The target is a DUF6429 domain-containing protein from Bacillota.

Target sequence: MRNPNQAVEELTLILMYLTRYNETLIPGYPDDIRSLKGYSFSAINKLANDELIYQGKHPSKSKYISFSDEGIQRAQELLNEYNIADWKNGE

Starting binder sequence: DEEDDEIEDIIRRFLHANRSQLKALSPSERRAVLTDIYSNLIAQTGNPKAEQIAEEVFDEFFNN

In silico complex, binder last:
């Protein structure tokens, strides 16, 4: 059973994943996967400390986070655990 | 200055986006990625400091 703090962290990652958008950083490489900030600082900081997201060198100056590949994988696992379909999931 | 910060931000986000894949690479494979990344950034921005910035950020990411 998840405790409330664990649930906030997981649901925050899910929300960021479901609202993600792509940004090209370097042509020829996969796009950066980003989400706008709008969630509790404690949840965002915990997810960043776990290296699931990256806030930038100066977090206070960035309006968004970037997913790590581990963060994407974790979000997908959480969607499955919560029985939540992704946007392009066959339903 | 601001251009250097922008280049550093791009590199750091690239490294974190591909974190587990890059950490699985051999030293020679990491060198190839590093060279390709800063070559692309020099071509895109015209800023030759992209090589030095990429070298420093990659070293920090992989070596401590």
């Amino acid at each position: 059973m998840r405790n409330p703090n664990q649930a906030v962290e997981e649901l925050t990652l899910i929300l960021m994943y479901l609202t993600r958008y792509n940004e090209t950083l370097i042509p020829g490489y996969p796009d950066d996967i980003r989400s706008l900030k709008g969630y509790s600082f404690s949840a965002i900081n915990k997810l960043a400390n776990d290296e699931l997201i990256y806030q930038g060198k100066h977090p206070s100056k960035s309006k968004y986070i970037s997913f790590s590949d581990e963060g994407i994988q974790r979000a997908q696992e959480l969607l499955n655990e919560y029985n939540i379909a992704d946007w392009k999931n066959g339903e | 200055d601001e251009e250097d910060d922008e280049i550093e931000d791009i590199i750091r986000r690239f490294l974190h986006a591909n974190r587990s894949q890059l950490k699985a690479l051999s030293p020679s494979e990491r060198r190839a990625v590093l060279t390709d990344i800063y070559s692309n950034l020099i071509a895109q921005t015209g800023n030759p400091k992209a090589e030095q910035i990429a070298e420093e950020v990659f070293d920090e990411f992989f070596n401590n």

All structures and outcomes here are computational predictions, and none has been tested experimentally.

What happens with Glu8Lys + Ile10Phe + Ser20Asp in the binder's first helix, where Glu8 forms a salt bridge with target Lys57, Ile10 rests against target Leu25 and Ile26, and Ser20 hydrogen-bonds to target Asp69? Computed binding goes down sharply, and the candidate cannot be placed reliably on the target. Like charges near Lys57 and Asp69 may be responsible, but the replacements cannot be judged separately.

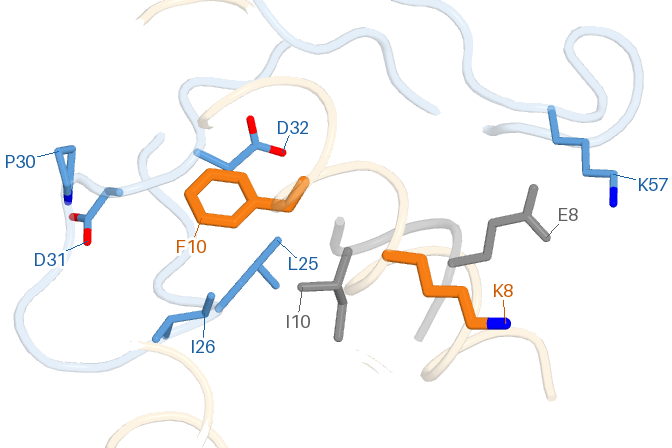
Ile10Phe + Glu8Lys near target Leu25, Ile26 and Lys57, with old side chains gray, new ones orange and target residues blue. In every panel, a dashed line is a polar contact in that particular model; the text counts only contacts that most of the models share.

How does Ser20Tyr fare alone, given that the serine bonds to target Asp69 and touches target Glu70? It is predicted to bind worse. The tyrosine only grazes Asp69, and the backbone bond from binder Ala17 to that residue disappears. A bulky ring probably keeps this end of the helix from settling close.

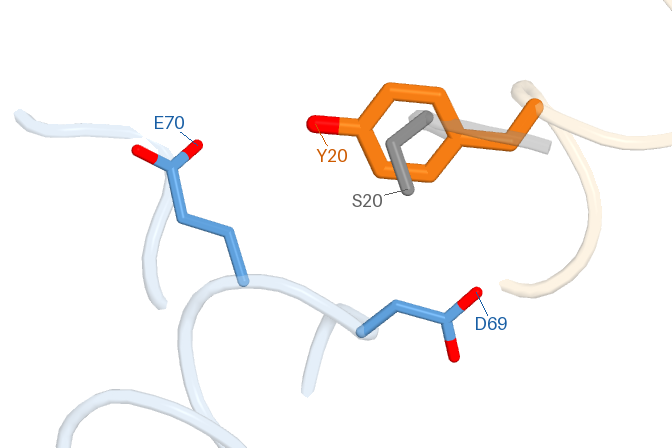
Ser20Tyr beside target Asp69 and Glu70.

What about Asn40Ile in the binder's second helix, where the asparagine lies against target Ile26? Computed binding goes up, and this candidate becomes the parent sequence, the one on which further replacements are made. The isoleucine reaches target Tyr29 as well as Ile26, and its hydrocarbon side chain likely suits this greasy patch better than a polar amide.

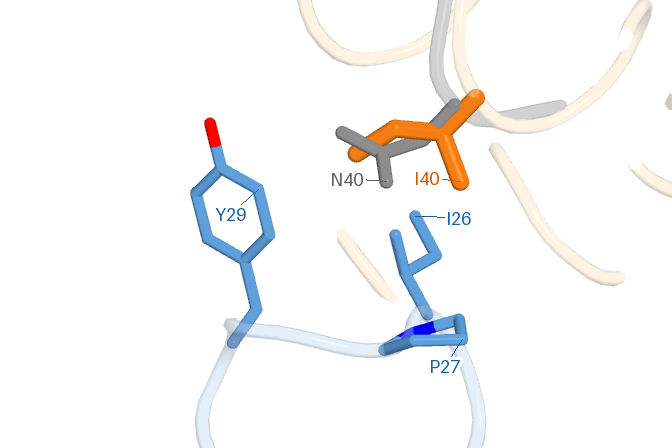
Asn40Ile with target Ile26, Pro27 and Tyr29.

Binder Asp9 only brushes target Gly56 and Tyr64, and binder Gln44 rests on target Pro27, so what does Asp9Glu + Gln44Glu do? The pair is predicted to bind better and is carried forward. Glu9 hydrogen-bonds to the backbone of target Lys57, while Glu44 stays on Pro27. The longer reach at position 9 is a plausible reason, although either replacement could contribute.

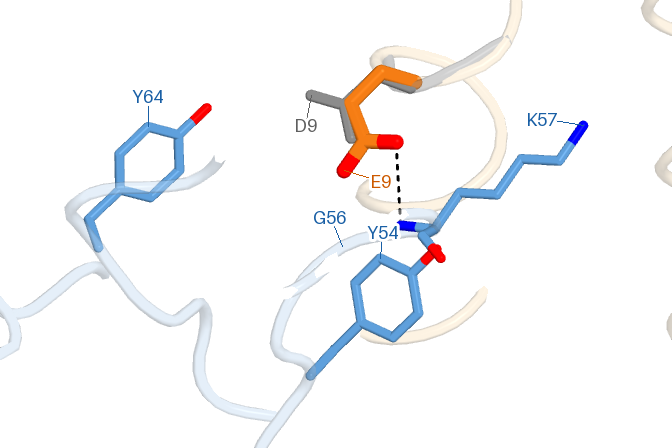
Asp9Glu among target Tyr54, Gly56, Lys57 and Tyr64.

What follows from Glu9Ile + Ile40Glu, when Glu9 holds that backbone bond and Ile40 now touches target Ile26, Pro27 and Tyr29? Computed binding goes far down. Ile9 finds no lasting contact, and Glu40 keeps Ile26 and Pro27 but loses Tyr29. Removing a hydrogen-bonding group and placing a charge on a nonpolar patch may both be costly.

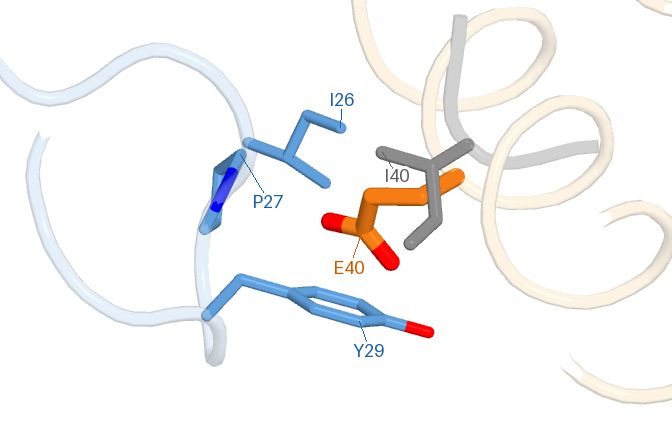
Ile40Glu against target Ile26, Pro27 and Tyr29.

And if Glu9Tyr alone exchanges the glutamate bonded to target Lys57 for an aromatic ring? The candidate is predicted to bind much worse. Tyr9 lies against target Tyr64 and hydrogen-bonds to it, but binder Arg13 loses its own bond to Tyr64, and binder Ile40 leaves target Tyr29. The new contact seems to come at the expense of existing ones, and the negative charge near Lys57 may also be missed.

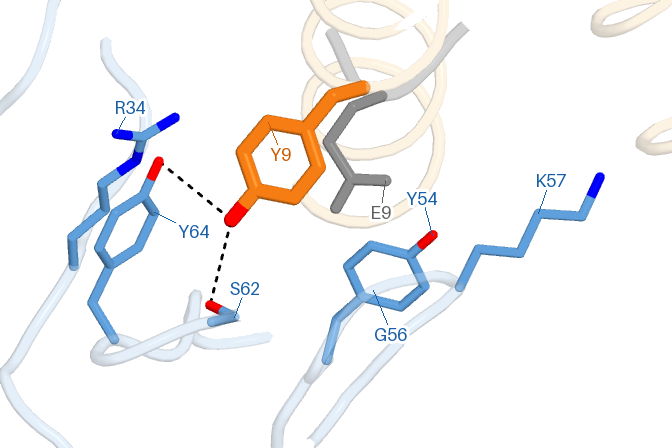
Glu9Tyr with target Tyr54, Lys57, Ser62 and Tyr64.

How does the interface respond to Arg19His, where the binder's arginine touches target Ser68 and forms salt bridges with target Glu51 and Glu70? Computed binding goes down. His19 bonds through its backbone to target Asp69, but the salt bridges vanish, as does binder Ala17's bond to Asp69. Shorter and mostly uncharged, histidine is probably a poor match for these acidic residues.

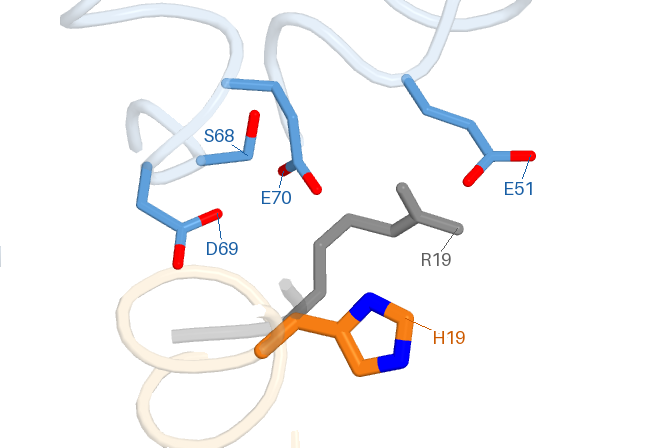
Arg19His near target Glu51, Ser68, Asp69 and Glu70.

Binder Phe14 sits against target Ile26 and Tyr29, so what comes of Phe14Ile? The prediction is for worse binding. The isoleucine keeps both partners and adds target Leu25, yet binder Ile10 loses Ile26 and binder Glu9 loses its bond to target Lys57. A branched side chain may seat the helix differently from a flat ring, even though both are hydrophobic.

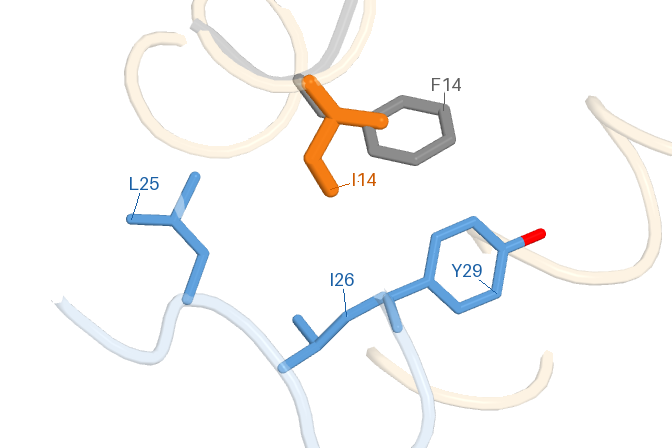
Phe14Ile beside target Leu25, Ile26 and Tyr29.

What does His16Leu do, at a first-helix position that leans on target Tyr54? Computed binding goes down steeply. Leucine still touches Tyr54, so that contact alone does not explain the result. Elsewhere, binder Arg12 leaves target Lys57, and binder Arg13 and Ala17 lose their respective bonds to target Tyr64 and Asp69, suggesting that histidine helps position the helix.

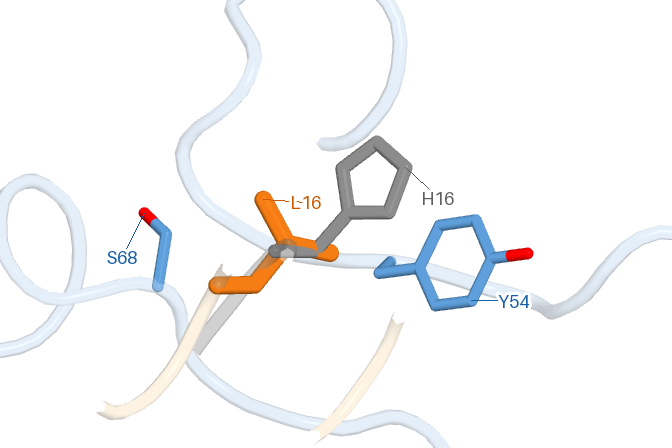
His16Leu with target Tyr54 and Ser68.

In the second helix, where Val33 skims target Tyr29 and Glu44 rests on target Pro27, what is the effect of Val33Ala + Glu44Arg? This candidate is predicted to bind worse. Ala33 has no stable contact, while Arg44 keeps Pro27 and gains a hydrogen bond to the backbone of target Leu25. These contacts do not account for the decline, and neither replacement is isolated.

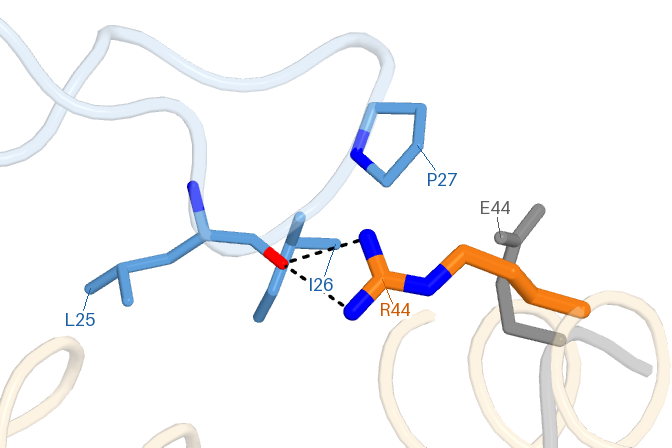
Glu44Arg near target Leu25, Ile26 and Pro27.

What of Asn18Gln + Arg19Glu + Ser20Ala, given that Asn18 lightly touches target Asp69, Arg19 pairs with target Glu51 and Glu70, and Ser20 bonds to Asp69? Computed binding goes down. Gln18 reaches target Pro30, but Glu19 has no steady partner, Ala20 scarcely meets Asp69, and binder Ala17 and Gln21 lose their backbone bonds to it. Reversing the charge that faces an acidic surface is a likely cause, though the other replacements may share in it.

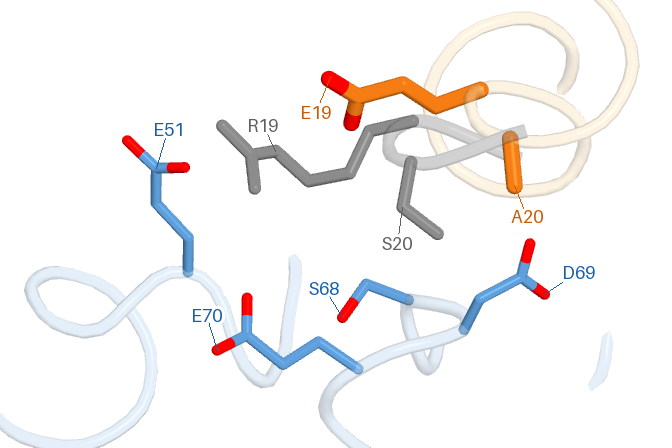
Arg19Glu + Ser20Ala facing target Glu51, Ser68, Asp69 and Glu70.

How does Arg12Lys + Asp36Leu turn out, when binder Arg12 lies along target Tyr54 and Lys57, and binder Asp36 touches and hydrogen-bonds to target Tyr29? It is predicted to bind far worse, and no dependable arrangement of the complex emerges. Leucine's side chain cannot make the aspartate's hydrogen bond, and lysine lacks arginine's broad, flat tip, so either loss could matter.

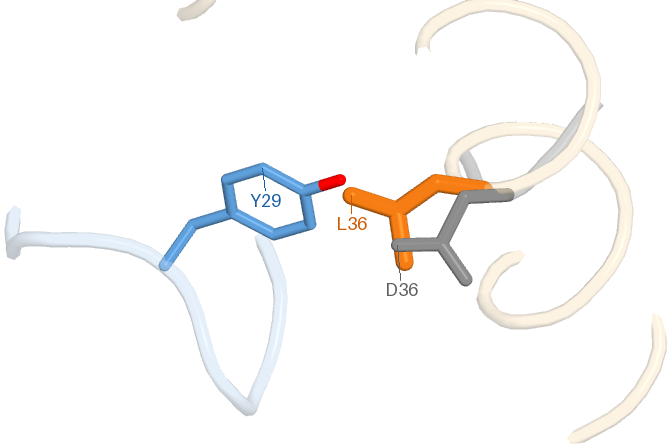
Asp36Leu beside target Tyr29, with the candidate laid onto the parent sequence's pose.

What happens with Ala17Gly + Ser20Gly + Ile37Val, where Ala17 and Ser20 bond to target Asp69 and Ile37 contacts target Ile26 and Tyr29? Computed binding goes up, and all three replacements enter the parent sequence. Both glycines keep backbone bonds to Asp69 and Val37 keeps both partners, although binder Glu9 loses its bond to target Lys57 and binder Ile40 leaves target Pro27. Smaller side chains may allow a closer fit, but no single replacement can take the credit.

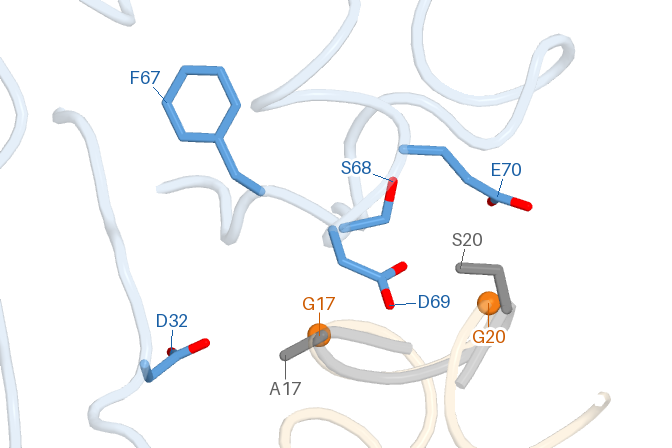
Ala17Gly + Ser20Gly near target Phe67, Ser68, Asp69 and Glu70.

Binder Glu3 and Tyr38 have no regular target partner, and Gln21 bonds through its backbone to target Asp69, so what does Glu3Gln + Gln21Lys + Tyr38Ile bring? Computed binding stays about level, and the parent sequence is kept. Gln3 and Ile38 remain off the interface, and Lys21 preserves the backbone bond, which presumably depends little on the side chain.

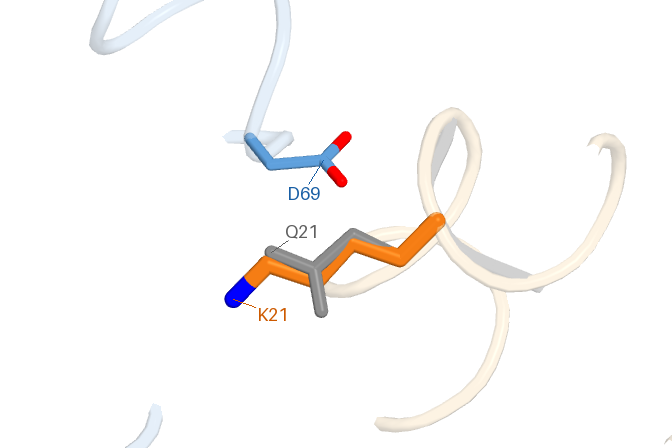
Gln21Lys beside target Asp69.

What about Arg19Lys + Gly20Glu, with the arginine bridging target Glu51 and Glu70 and the glycine's backbone bonded to target Asp69? The candidate is predicted to bind worse. Lys19 pairs only with Glu51, Glu20 hardly touches Asp69, and binder Gly17 and Gln21 lose their bonds to it. Lysine may span the glutamates less well than arginine, and an acid at position 20 may be repelled.

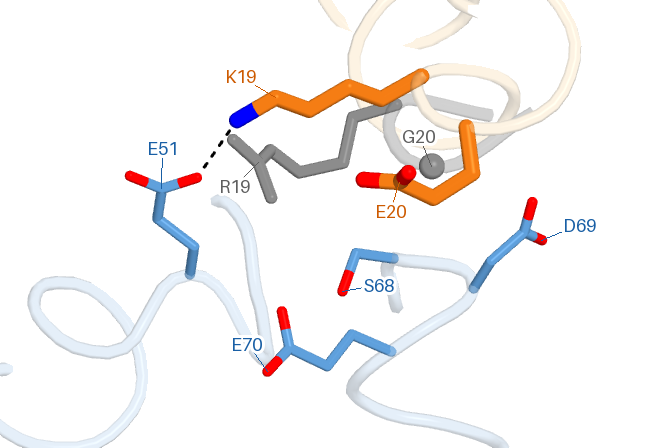
Arg19Lys + Gly20Glu with target Glu51, Ser68, Asp69 and Glu70.

How does Arg12Leu + Gln21Lys fare, given that Arg12 touches target Tyr54 and the similarly charged target Lys57, while Gln21 bonds to target Asp69? Predicted binding is about the same, so the parent sequence stays. Leu12 keeps both contacts without the like charge, and Lys21 adds a salt bridge to Asp69. Binder Arg13 loses its bond to the backbone of target Gln55, which may offset those gains.

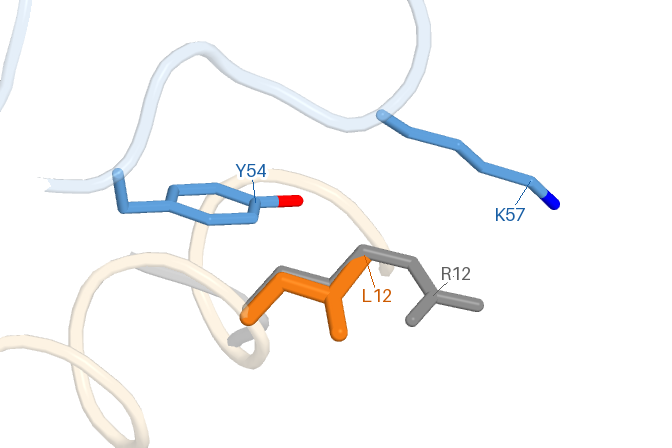
Arg12Leu against target Tyr54 and Lys57.

What does Arg30Gln do, at a second-helix position with no persistent target contact? Computed binding is essentially unchanged, and the replacement is not adopted. The glutamine also finds no partner, probably because this position lies outside the interface.

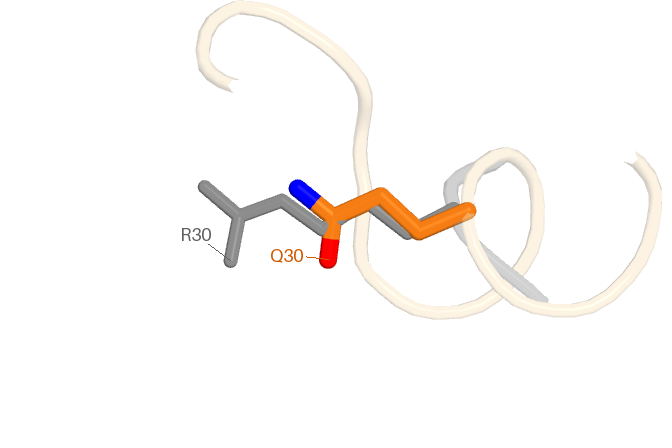
Arg30Gln, with no target residue near enough to be drawn.

The best design overall carries Asp9Glu + Ala17Gly + Ser20Gly + Ile37Val + Asn40Ile + Gln44Glu. It is predicted to bind far better than the start, with a confidently modelled interface.

Final binder sequence: DEEDDEIEEIIRRFLHGNRGQLKALSPSERRAVLTDVYSILIAETGNPKAEQIAEEVFDEFFNN

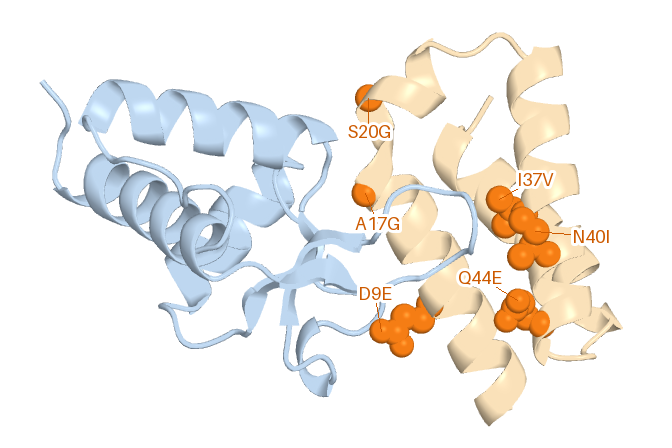
The whole final complex, with the target pale blue, the binder pale orange and side chains that differ from the start as orange spheres.

The predictions favor a binder that covers the target's Leu25, Ile26 and Tyr29 with nonpolar side chains: Ile10, Phe14 rather than isoleucine, Val37, and Ile40 rather than asparagine. At the rim, binder Asp36 hydrogen-bonds to target Tyr29 and binder Glu44 rests on target Pro27, though neither is tested alone.

Around target Tyr54, Lys57 and Tyr64, they favor binder His16 over leucine and Glu9 over tyrosine. Binder Glu8 supplies a salt bridge, and binder Arg13, never replaced, hydrogen-bonds to target Gln55, Ser62 and Ser66. Binder positions 12 and 21 appear more tolerant, as do the outlying 3, 30 and 38.

At the target's acidic Glu51, Asp69 and Glu70, they favor arginine at binder position 19 and small residues at 17 and 20 that leave the backbone free to reach Asp69. They argue against bulk at binder position 20 and, on the evidence of combined replacements only, against acids at 19, 20 or 40.